Sequence changes in an antibody Fv against the bacterial DUF2087 domain-containing protein

The target is a bacterial DUF2087 domain-containing protein.

Target sequence: MPQLNLDDIPVAEQESILRAFFKEGPDGPLQSYPAQDKKKFVVLVQIAKMFELGTTYKALDVNLKIKSRFEDVATLRRDLIEFGLFERTPDGKEYRRLI

Starting antibody, heavy chain (HC) and light chain (LC), each numbered sequentially: VH: EVQLQQSGPELVKPGASVKVSCKASGYTFTEQGMYWVKQSHGKSLEWIGYIATKKGFVSYNQKFKGKATLTVDKSSSTAFMHLNSLTSEDSAVYYCARYFWLDKTETSYWGQGTSVTVSS VL: DIVLTQSPASLAVSLGQRATISCKASQSLSSKDNNQLNWYQQKPGQPPKLLIYAASKRTSAIPARFSGSGSGTDFTLNIHPVQEEDAATYYCQQGYSLPLTFGGGTKLEIK

Predicted structure:
């Protein structure tokens, strides 16, 4: 399986992906969620910037922050874990941004 | 119950490459990322990078970009670190570690370490 | 990169006395009520073992004689009373900013 590394994606390509999926700017709403993992990764890194590195958040706070950017909170929250940007408690009550 | 078992010591010549393995057991491998750490000559520890074991996202300490390559094999629950173009400065003990759980009584889990010695 | 400076580099403490180890960060490790500093113990031939996380919280099975304190840039690990099995090297580590960094270590010897 190919390994995802943000640094292997040219900056111009990253910016192109961000413009395509954040039509109102990188801090605005996510218009739609990409199908390709490379594009998901770029989008998820941008979403993760709402959170402080190494800080633990309650699930409700995570949901509210994501909801401000995209309607399908559960999909983004799951993928933040699956792409390794976050970890969570086994009971799903707390999340921590890792990267 | 959680265990990280690393491959054995490596004695190699300058210019060679090594691949260190870290086999995980006692937890769901794809739900936890893996950290790699270098410890030179009884000195302090240096973070090499992190790999998300489910999707393969990798974040490197800039110091180790181009030196280390992190990969995983999900089917064997094993993480790998490849070091290329070895020099005497790469001689160290290398650890894999699972990040600890903050709000439980549990602690970080570390492999036993893999000694890499680059003889000149 | 955040530099963590530990002091002293080594110390020798009599059984039953107090060992005090300092870790100073080149910038604040605090965010709201959270301090992103950990302490590890490492004995020869062993991997590091996490003692304290979030500056002051002990992990499971860590005796109460280990305590951490501090905030911002100044953090302290105290061991009181010191026991023979506490002879080890101690490292602080910050999780506030990438790259993750460690202090230079403090070697504790028992007199």
């Amino acid at each position: 399986m190919p390994q995802l590394n943000l640094d292997d994606i040219p900056v111009a390509e990253q910016e192109s992906i961000l413009r395509a999926f954040f039509k109102e700017g990188p801090d605005g709403p996510l218009q739609s969620y990409p199908a390709q993992d490379k594009k998901k990764f770029v989008v998820l890194v941008q979403i993760a910037k709402m959170f402080e590195l190494g800080t633990t958040y309650k699930a409700l706070d995570v949901n509210l922050k994501i909801k401000s950017r995209f309607e399908d909170v559960a999909t983004l929250r799951r993928d933040l874990i699956e792409f390794g940007l976050f970890e969570r408690t086994p009971d799903g009550k707390e999340y921590r941004r890792l990267i | 119950e959680v265990q990280l078992q690393q491959s054995g010591p490596e004695l190699v010549k300058p210019g060679a490459s090594v691949k260190v393995s870290c086999k995980a057991s006692g937890y769901t491998f794809t739900e936890q990322g893996m950290y790699w750490v270098k410890q030179s000559h009884g000195k302090s520890l240096e973070w090499i990078g992190y790999i998300a074991t489910k999707k393969g996202f990798v974040s490197y300490n800039q110091k180790f970009k181009g030196k280390a390559t992190l990969t995983v094999d999900k089917s064997s629950s094993t993480a790998f670190m490849h070091l290329n173009s070895l020099t005497s400065e790469d001689s160290a003990v290398y650890y894999c570690a699972r990040y600890f759980w903050l709000d439980k009584t549990e602690t970080s889990y570390w492999g036993q370490g893999t000694s890499v010695t680059v003889s000149s | 990169d955040i530099v963590l400076t530990q002091s002293p580099a080594s110390l020798a403490v009599s059984l039953g006395q107090r060992a005090t180890i300092s870790c100073k960060a080149s910038q604040s490790l605090s965010s709201k009520d959270n301090n992103q500093l950990n302490w590890y113990q490492q004995k020869p031939g062993q991997p590091p073992k996490l003692l304290i996380y979030a500056a002051s919280k002990r992990t499971s099975a860590i005796p109460a004689r280990f305590s951490g304190s501090g905030s911002g840039t100044d953090f302290t690990l105290n061991i009181h009373p010191v026991q023979e099995e506490d002879a080890a090297t101690y490292y602080c580590q910050q999780g506030y900013s990438l790259p993750l960094t460690f202090g230079g270590g403090t070697k504790l010897e028992i007199k």

Nothing here was measured: the structures are computed models, and every verdict on binding is a prediction drawn from how favorably a structure prediction model rated the interface.

1. The first step changed two neighbors in CDR-H2, HC K55F + G56N. In the starting design, K55 formed a salt bridge with target D37 and lay against target E82 and F83, while the backbone of G56 hydrogen-bonded to the backbone of target L4. For this variant, the interface with the target was predicted to bind far worse, so the starting design stayed the reference. The model could not place either new side chain reliably, so there are no new contacts to compare. A likely factor is that phenylalanine has no charge to offer D37, but the two changes came together and can't be separated.

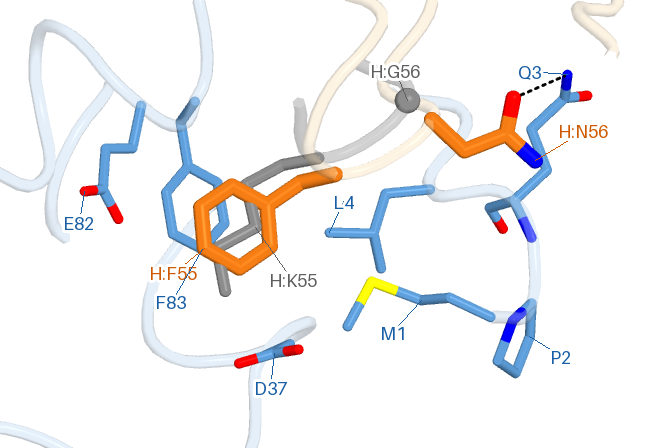
HC K55F + G56N, with the old side chains in gray, the new ones in orange and target residues including L4, D37, E82 and F83 in blue. Here and below, any dashes link polar atoms that lie close in one sampled model; only those that persist from model to model count as bonds in the text.

2. Next came HC G56V + V58F + D103K. G56 and V58, both in CDR-H2, each made a backbone-to-backbone hydrogen bond with target L4. D103, in CDR-H3, had no steady contact with the target. Here's what the trio was predicted to do to this binder: it lowered affinity by a wide margin, and the reference didn't move. Again the new residues had no dependable placement. Bulkier side chains at 56 and 58 may have disturbed the backbone pairing with L4, though D103K could have contributed too.

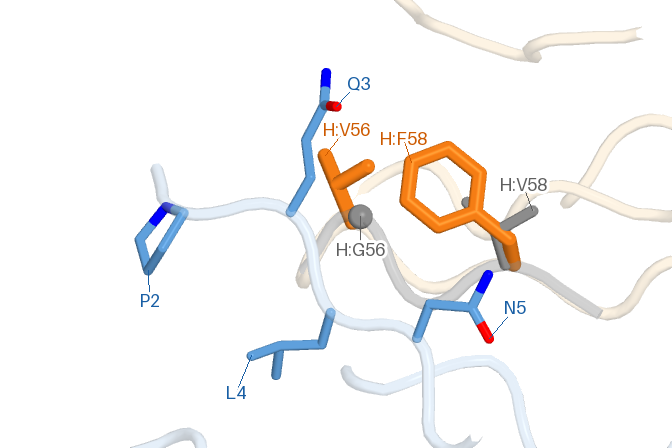
HC G56V + V58F near target residues P2, Q3, L4 and N5.

3. This step took HC Y50N + K54R, also in CDR-H2. The Y50 side chain hydrogen-bonded to the backbone of target G84 and covered target G84, L98 and I99; K54 lay against target E82. So, the variant versus the reference: it was predicted to bind much weaker, and it was dropped. The modelled position of both new residues was too uncertain to read. K54R kept the positive charge, whereas Y50N swapped a large aromatic ring for a small polar group, which probably covers L98 and I99 less well. That is a suspicion, not an isolated result.

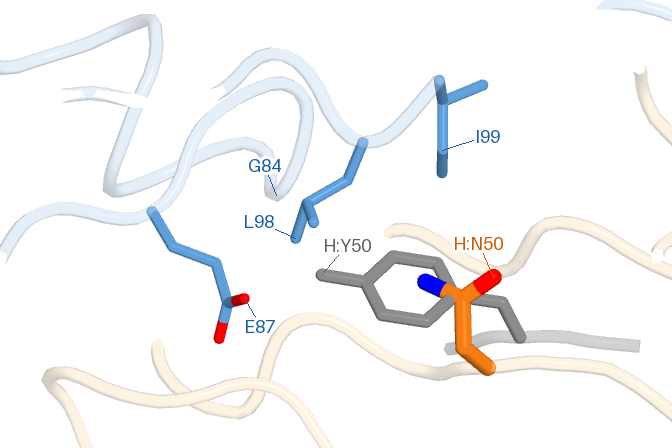
HC Y50N beside target residues G84, E87, L98 and I99.

4. Here the changes were HC Q32Y + G56Y + F57W. Q32, in CDR-H1, touched target E87. G56 held its backbone bond to target L4, and F57, in CDR-H2, sat against target F41, L85 and I99. In this variant, the predicted bond with the target was far weaker than in the reference, which therefore stayed put. None of the three new aromatic residues settled into a trustworthy position. Added bulk in CDR-H2 is a plausible problem, but which of the three did the damage can't be told.

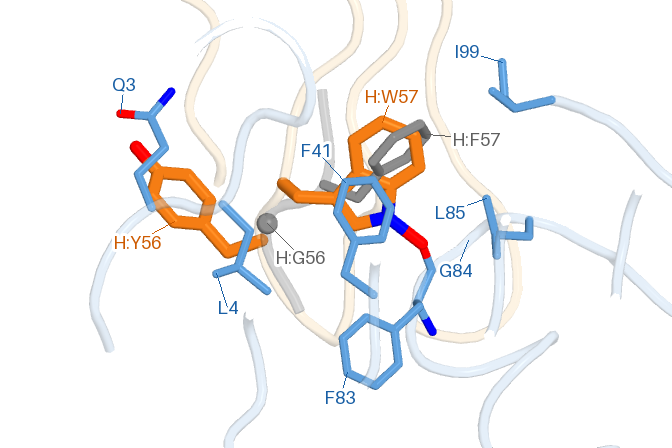
HC G56Y + F57W, drawn with target residues including L4, F41, F83, L85 and I99.

5. HC F57V + W101F made two hydrophobic side chains smaller. F57 had the contacts just described; W101, in CDR-H3, lay against target R88 and T89. Per the run, this pair appeared to boost predicted binding by a large margin, and both changes were carried into the new reference. V57 now touched target L4, F41 and F83, and F101 touched target E87, Y95 and R96. The Y50 hydrogen bond to the backbone of G84 was lost along the way. The smaller side chains may simply have fitted this surface better, with the credit shared between them.

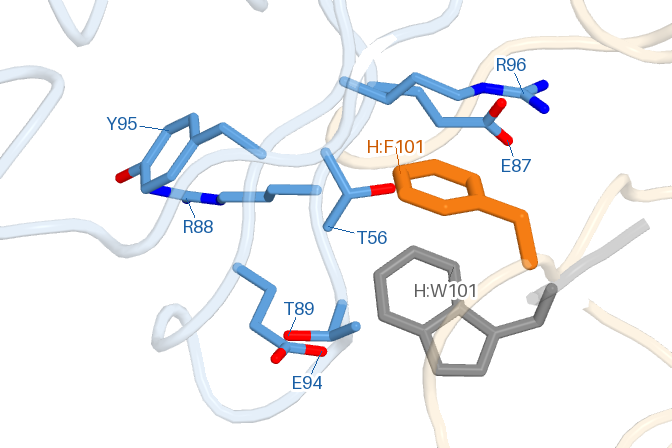
HC W101F among target residues T56, E87, R88, T89, E94, Y95 and R96.

6. The next step paired HC K55E with LC Y96F. K55 still had its salt bridge with target D37 and its contacts with E82 and F83. LC Y96, in CDR-L3, only grazed target L53. Against the target, the variant was predicted to perform far worse than the reference, so neither change was kept. The model gave no usable position for either new side chain. Charge is the obvious suspect: glutamate puts a negative group where lysine had faced the acidic D37 and E82. LC Y96F was never separated from it.

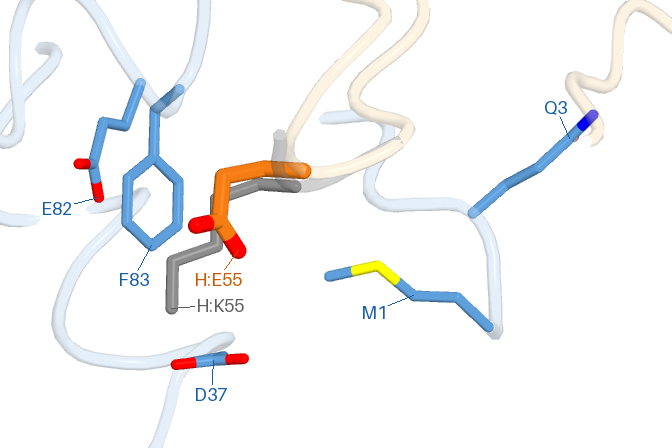
HC K55E near target residues D37, E82 and F83.

7. A single change this time, LC L98W in CDR-L3. The binder's L98 rested on target I99. For the LC L98W variant, the interface was predicted to bind no differently, and the reference kept its leucine. The tryptophan still touched target I99 and added target L98. Both are greasy residues, so a larger hydrophobic side chain was tolerated there, but the contacts don't explain why the extra one brought no gain.

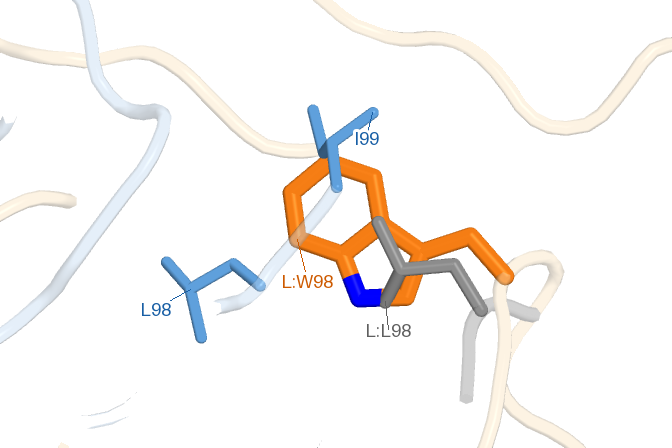
LC L98W against target residues L98 and I99.

8. Three CDR-H2 positions changed together in HC K55W + V57Y + S59F. K55 bridged to target D37, V57 touched target L4, F41 and F83, and S59 touched target I99. Here's what the set was predicted to do to this binder: it lowered affinity sharply, leaving the reference as it was. No reliable contacts could be assigned to the new residues. Tryptophan can't replace lysine's charge opposite D37, which may be part of the story, alongside the crowding that two more rings could cause.

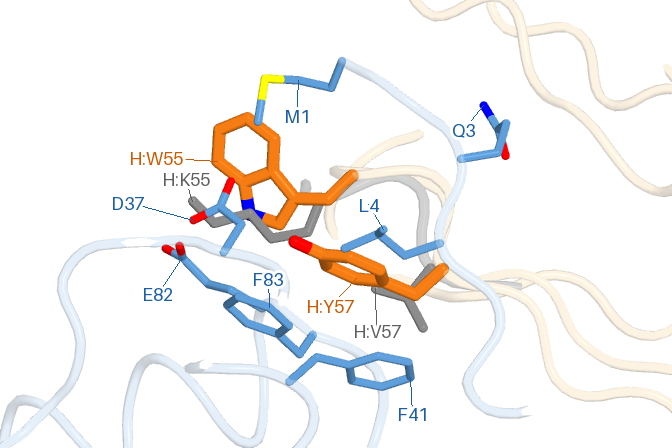
HC K55W + V57Y, shown with target residues including L4, D37, F41, E82 and F83.

9. This step combined HC Y99S + D103S with LC S31A. In CDR-H3, Y99 made slight contact with target E87 and R96, and D103 with target T89 and P90. LC S31, in CDR-L1, hydrogen-bonded to target E52 and T55. So, the variant versus the reference: it was predicted to bind tighter, and all three changes were carried forward. S99 hydrogen-bonded to target E87, S103 stayed at the edge near T89 and D91, and A31 gave up its hydrogen bonds but packed against G54 and T55. HC Y35 also came to rest on E87. A small polar serine plausibly suits acidic E87, though the gain belongs to the set.

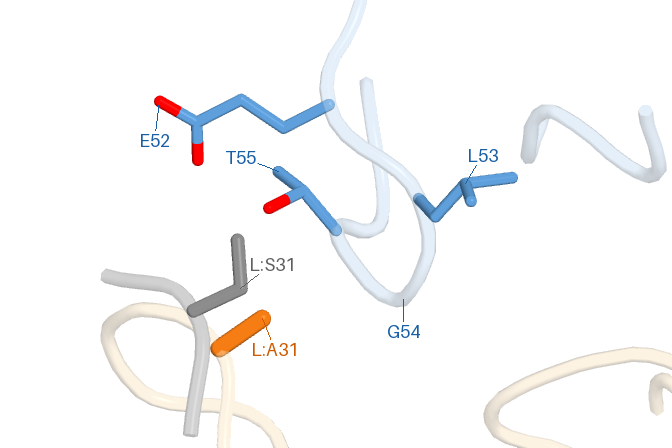
LC S31A next to target residues E52, L53, G54 and T55.

10. HC V57F + S103E followed. V57 touched target L4, F41 and F83, and S103 lightly met target T89 and D91. In this variant, the predicted bond with the target was much weaker than in the reference, so valine and serine remained. F57 touched the same three target residues as V57 had, so contacts at that position don't explain the drop. E103 only brushed P90. Elsewhere, HC E106 lost P90, LC A31 lost G54 and LC N34 lost a hydrogen bond to T56. A new negative charge close to acidic D91 may have been unwelcome.

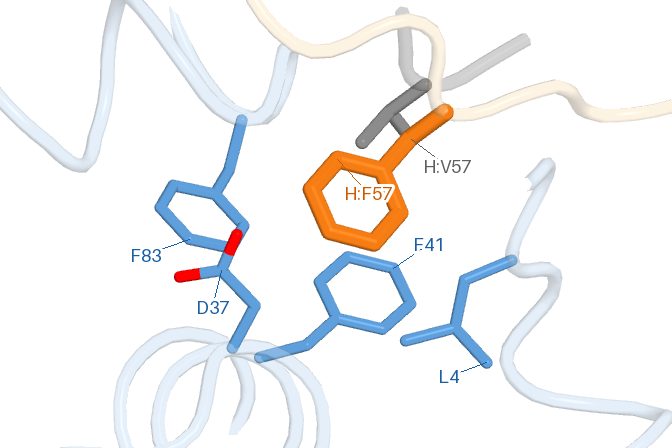
HC V57F facing target residues L4, D37, F41 and F83.

11. HC R98I + LC A31H came next. R98, in CDR-H3, packed against target P90, and LC A31 against target G54 and T55. Per the run, the pair appeared to compromise predicted binding, and the reference was unchanged. I98 had no steady contact, while H31 hydrogen-bonded to target E52. HC Y35 lost both its hydrogen bond to and its packing on E87. That loss may have outweighed the new polar contact at E52, but the two changes can't be ranked.

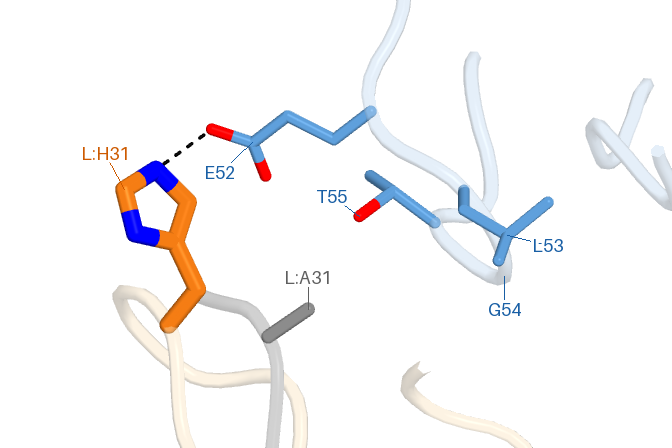
LC A31H by target residues E52, L53, G54 and T55.

12. LC Q36N was tried alone, in CDR-L1. The Q36 side chain hydrogen-bonded to the backbone of target G54, packed on G54, and also hydrogen-bonded to target T56 and R96. Against the target, the variant was predicted to perform better than the reference, and N36 was carried forward. It kept both G54 interactions but lost T56 and R96. Nearby LC N34 gained a hydrogen bond to the backbone of G54. The shorter side chain may have left room for both asparagines at G54, an inference only, since other contacts were lost.

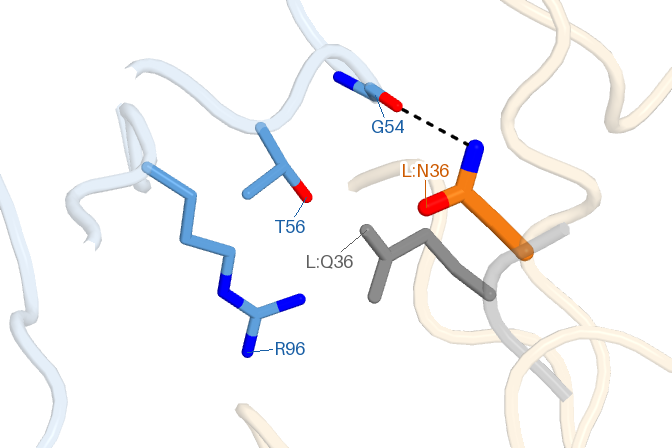
LC Q36N with target residues G54, T56 and R96.

13. Another lone change, LC Y96N in CDR-L3. By now Y96 packed on target L53 and G54. For the LC Y96N variant, the interface was predicted to bind worse, so tyrosine stayed. N96 made only fleeting contact with L53 and G54, and LC N34 lost its hydrogen bond to G54. HC Y50 and K55 picked up some packing, evidently not enough to compensate. A small polar side chain is probably a poor partner for greasy L53.

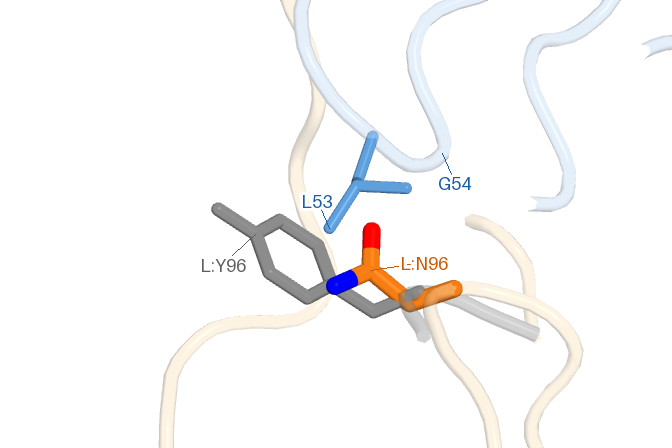
LC Y96N over target residues L53 and G54.

14. HC V57L + F100H touched CDR-H2 and CDR-H3. V57 packed on target L4, F41 and F83; F100 had slight contact with target E87 and R96. Here's what the pair was predicted to do to this binder: it lowered affinity heavily, and the reference held. L57 kept F41 and F83, gained I99 and lost L4. H100 made a backbone hydrogen bond to R96. HC K54 even gained a salt bridge with E82, but Y35 lost E87 entirely. That loss may matter, though the contacts don't show which change was to blame.

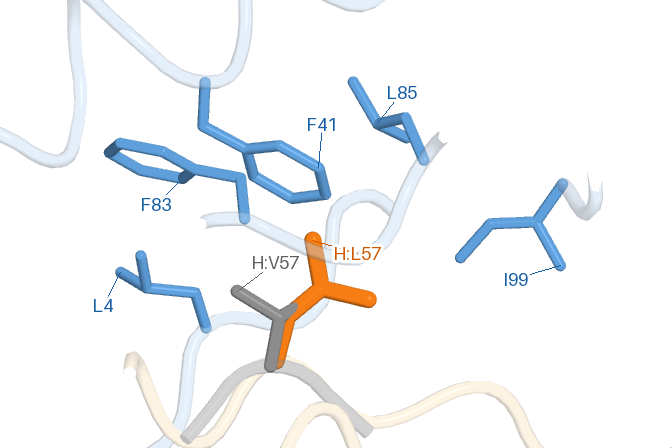
HC V57L near target residues L4, F41, F83, L85 and I99.

15. HC Y35L + LC K32F changed CDR-H1 and CDR-L1. Y35 hydrogen-bonded to target E87 and R96 and packed on E87; LC K32 packed on target T55. So, the variant versus the reference: it was predicted to bind far weaker, and neither change was kept. L35 had no steady contact, while F32 held T55 and added Y57. HC F101 also lost T56, E94 and Y95. Leucine's side chain can't hydrogen-bond to E87 or R96, a likely contributor even though LC K32F came with it.

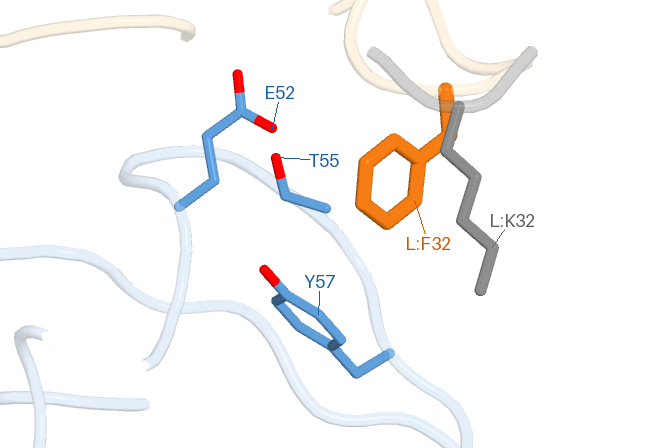
LC K32F beside target residues E52, T55 and Y57.

16. HC G33L + LC Y96L paired CDR-H1 with CDR-L3. G33 had no steady contact, and LC Y96 packed on target L53 and G54. In this variant, the predicted bond with the target was stronger than in the reference, so both leucines were carried forward. L33 packed on target E87 and L98, while L96 only lightly touched L53 and G54. HC Y50 regained its hydrogen bond to the backbone of G84, and HC Y60 gained one to Q3. New hydrophobic contact between L33 and target L98 is a reasonable explanation, but the pair shares the credit.

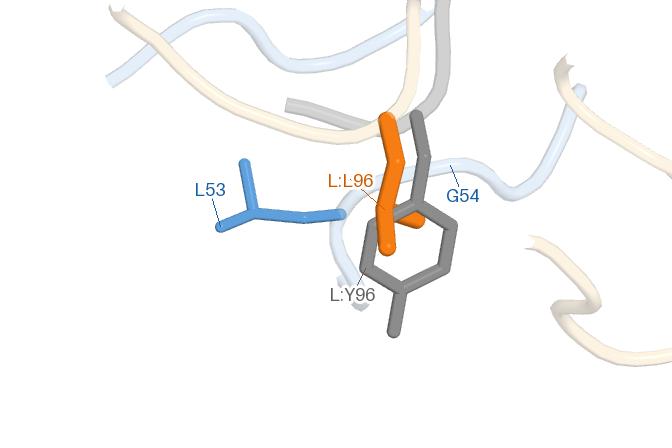
LC Y96L above target residues L53 and G54.

That last variant is the overall best, predicted to bind far better than the starting design. It carries HC G33L, F57V, Y99S, W101F and D103S, plus LC S31A, Q36N and Y96L.

Final sequence: VH: EVQLQQSGPELVKPGASVKVSCKASGYTFTEQLMYWVKQSHGKSLEWIGYIATKKGVVSYNQKFKGKATLTVDKSSSTAFMHLNSLTSEDSAVYYCARSFFLSKTETSYWGQGTSVTVSS VL: DIVLTQSPASLAVSLGQRATISCKASQSLSAKDNNNLNWYQQKPGQPPKLLIYAASKRTSAIPARFSGSGSGTDFTLNIHPVQEEDAATYYCQQGLSLPLTFGGGTKLEIK

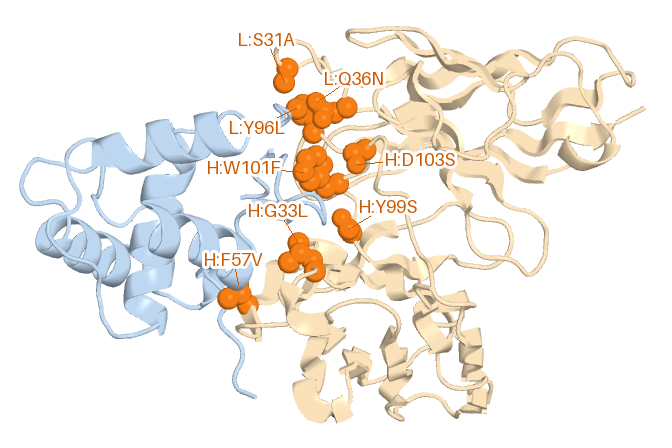
The whole final complex, target in pale blue and binder in pale orange, with side chains that differ from the start as orange spheres.

What does this target want from a binder? In CDR-H2, the predictions favor lysine at HC 55, facing D37 and E82; phenylalanine, glutamate and tryptophan all came with large predicted losses, always alongside other changes. Keep glycine at HC 56, where its backbone meets L4, and valine at HC 57, against L4, F41 and F83. Larger residues at either position never appeared in an improved variant, though none was tested alone. Tyrosine at HC 50 looks worth keeping for G84 and L98.

Around E87 and R96, the predictions favor tyrosine at HC 35, serine at HC 99 and phenylalanine at HC 101, with leucine at HC 33 reaching L98. At HC 103, small and uncharged serine fared better than the charged alternatives, again only in combinations.

On the light chain, asparagine at LC 36 has the clearest support, because it was tested alone; it holds the backbone of G54. At LC 96, avoid asparagine next to L53; leucine did well in company. LC 98 tolerates leucine or tryptophan against I99. Overall, the predictions favor matching lysine to the acidic patch, compact hydrophobic side chains to the greasy surface, and small polar groups to E87 and G54, while avoiding extra bulk in CDR-H2 and negative charge facing D37.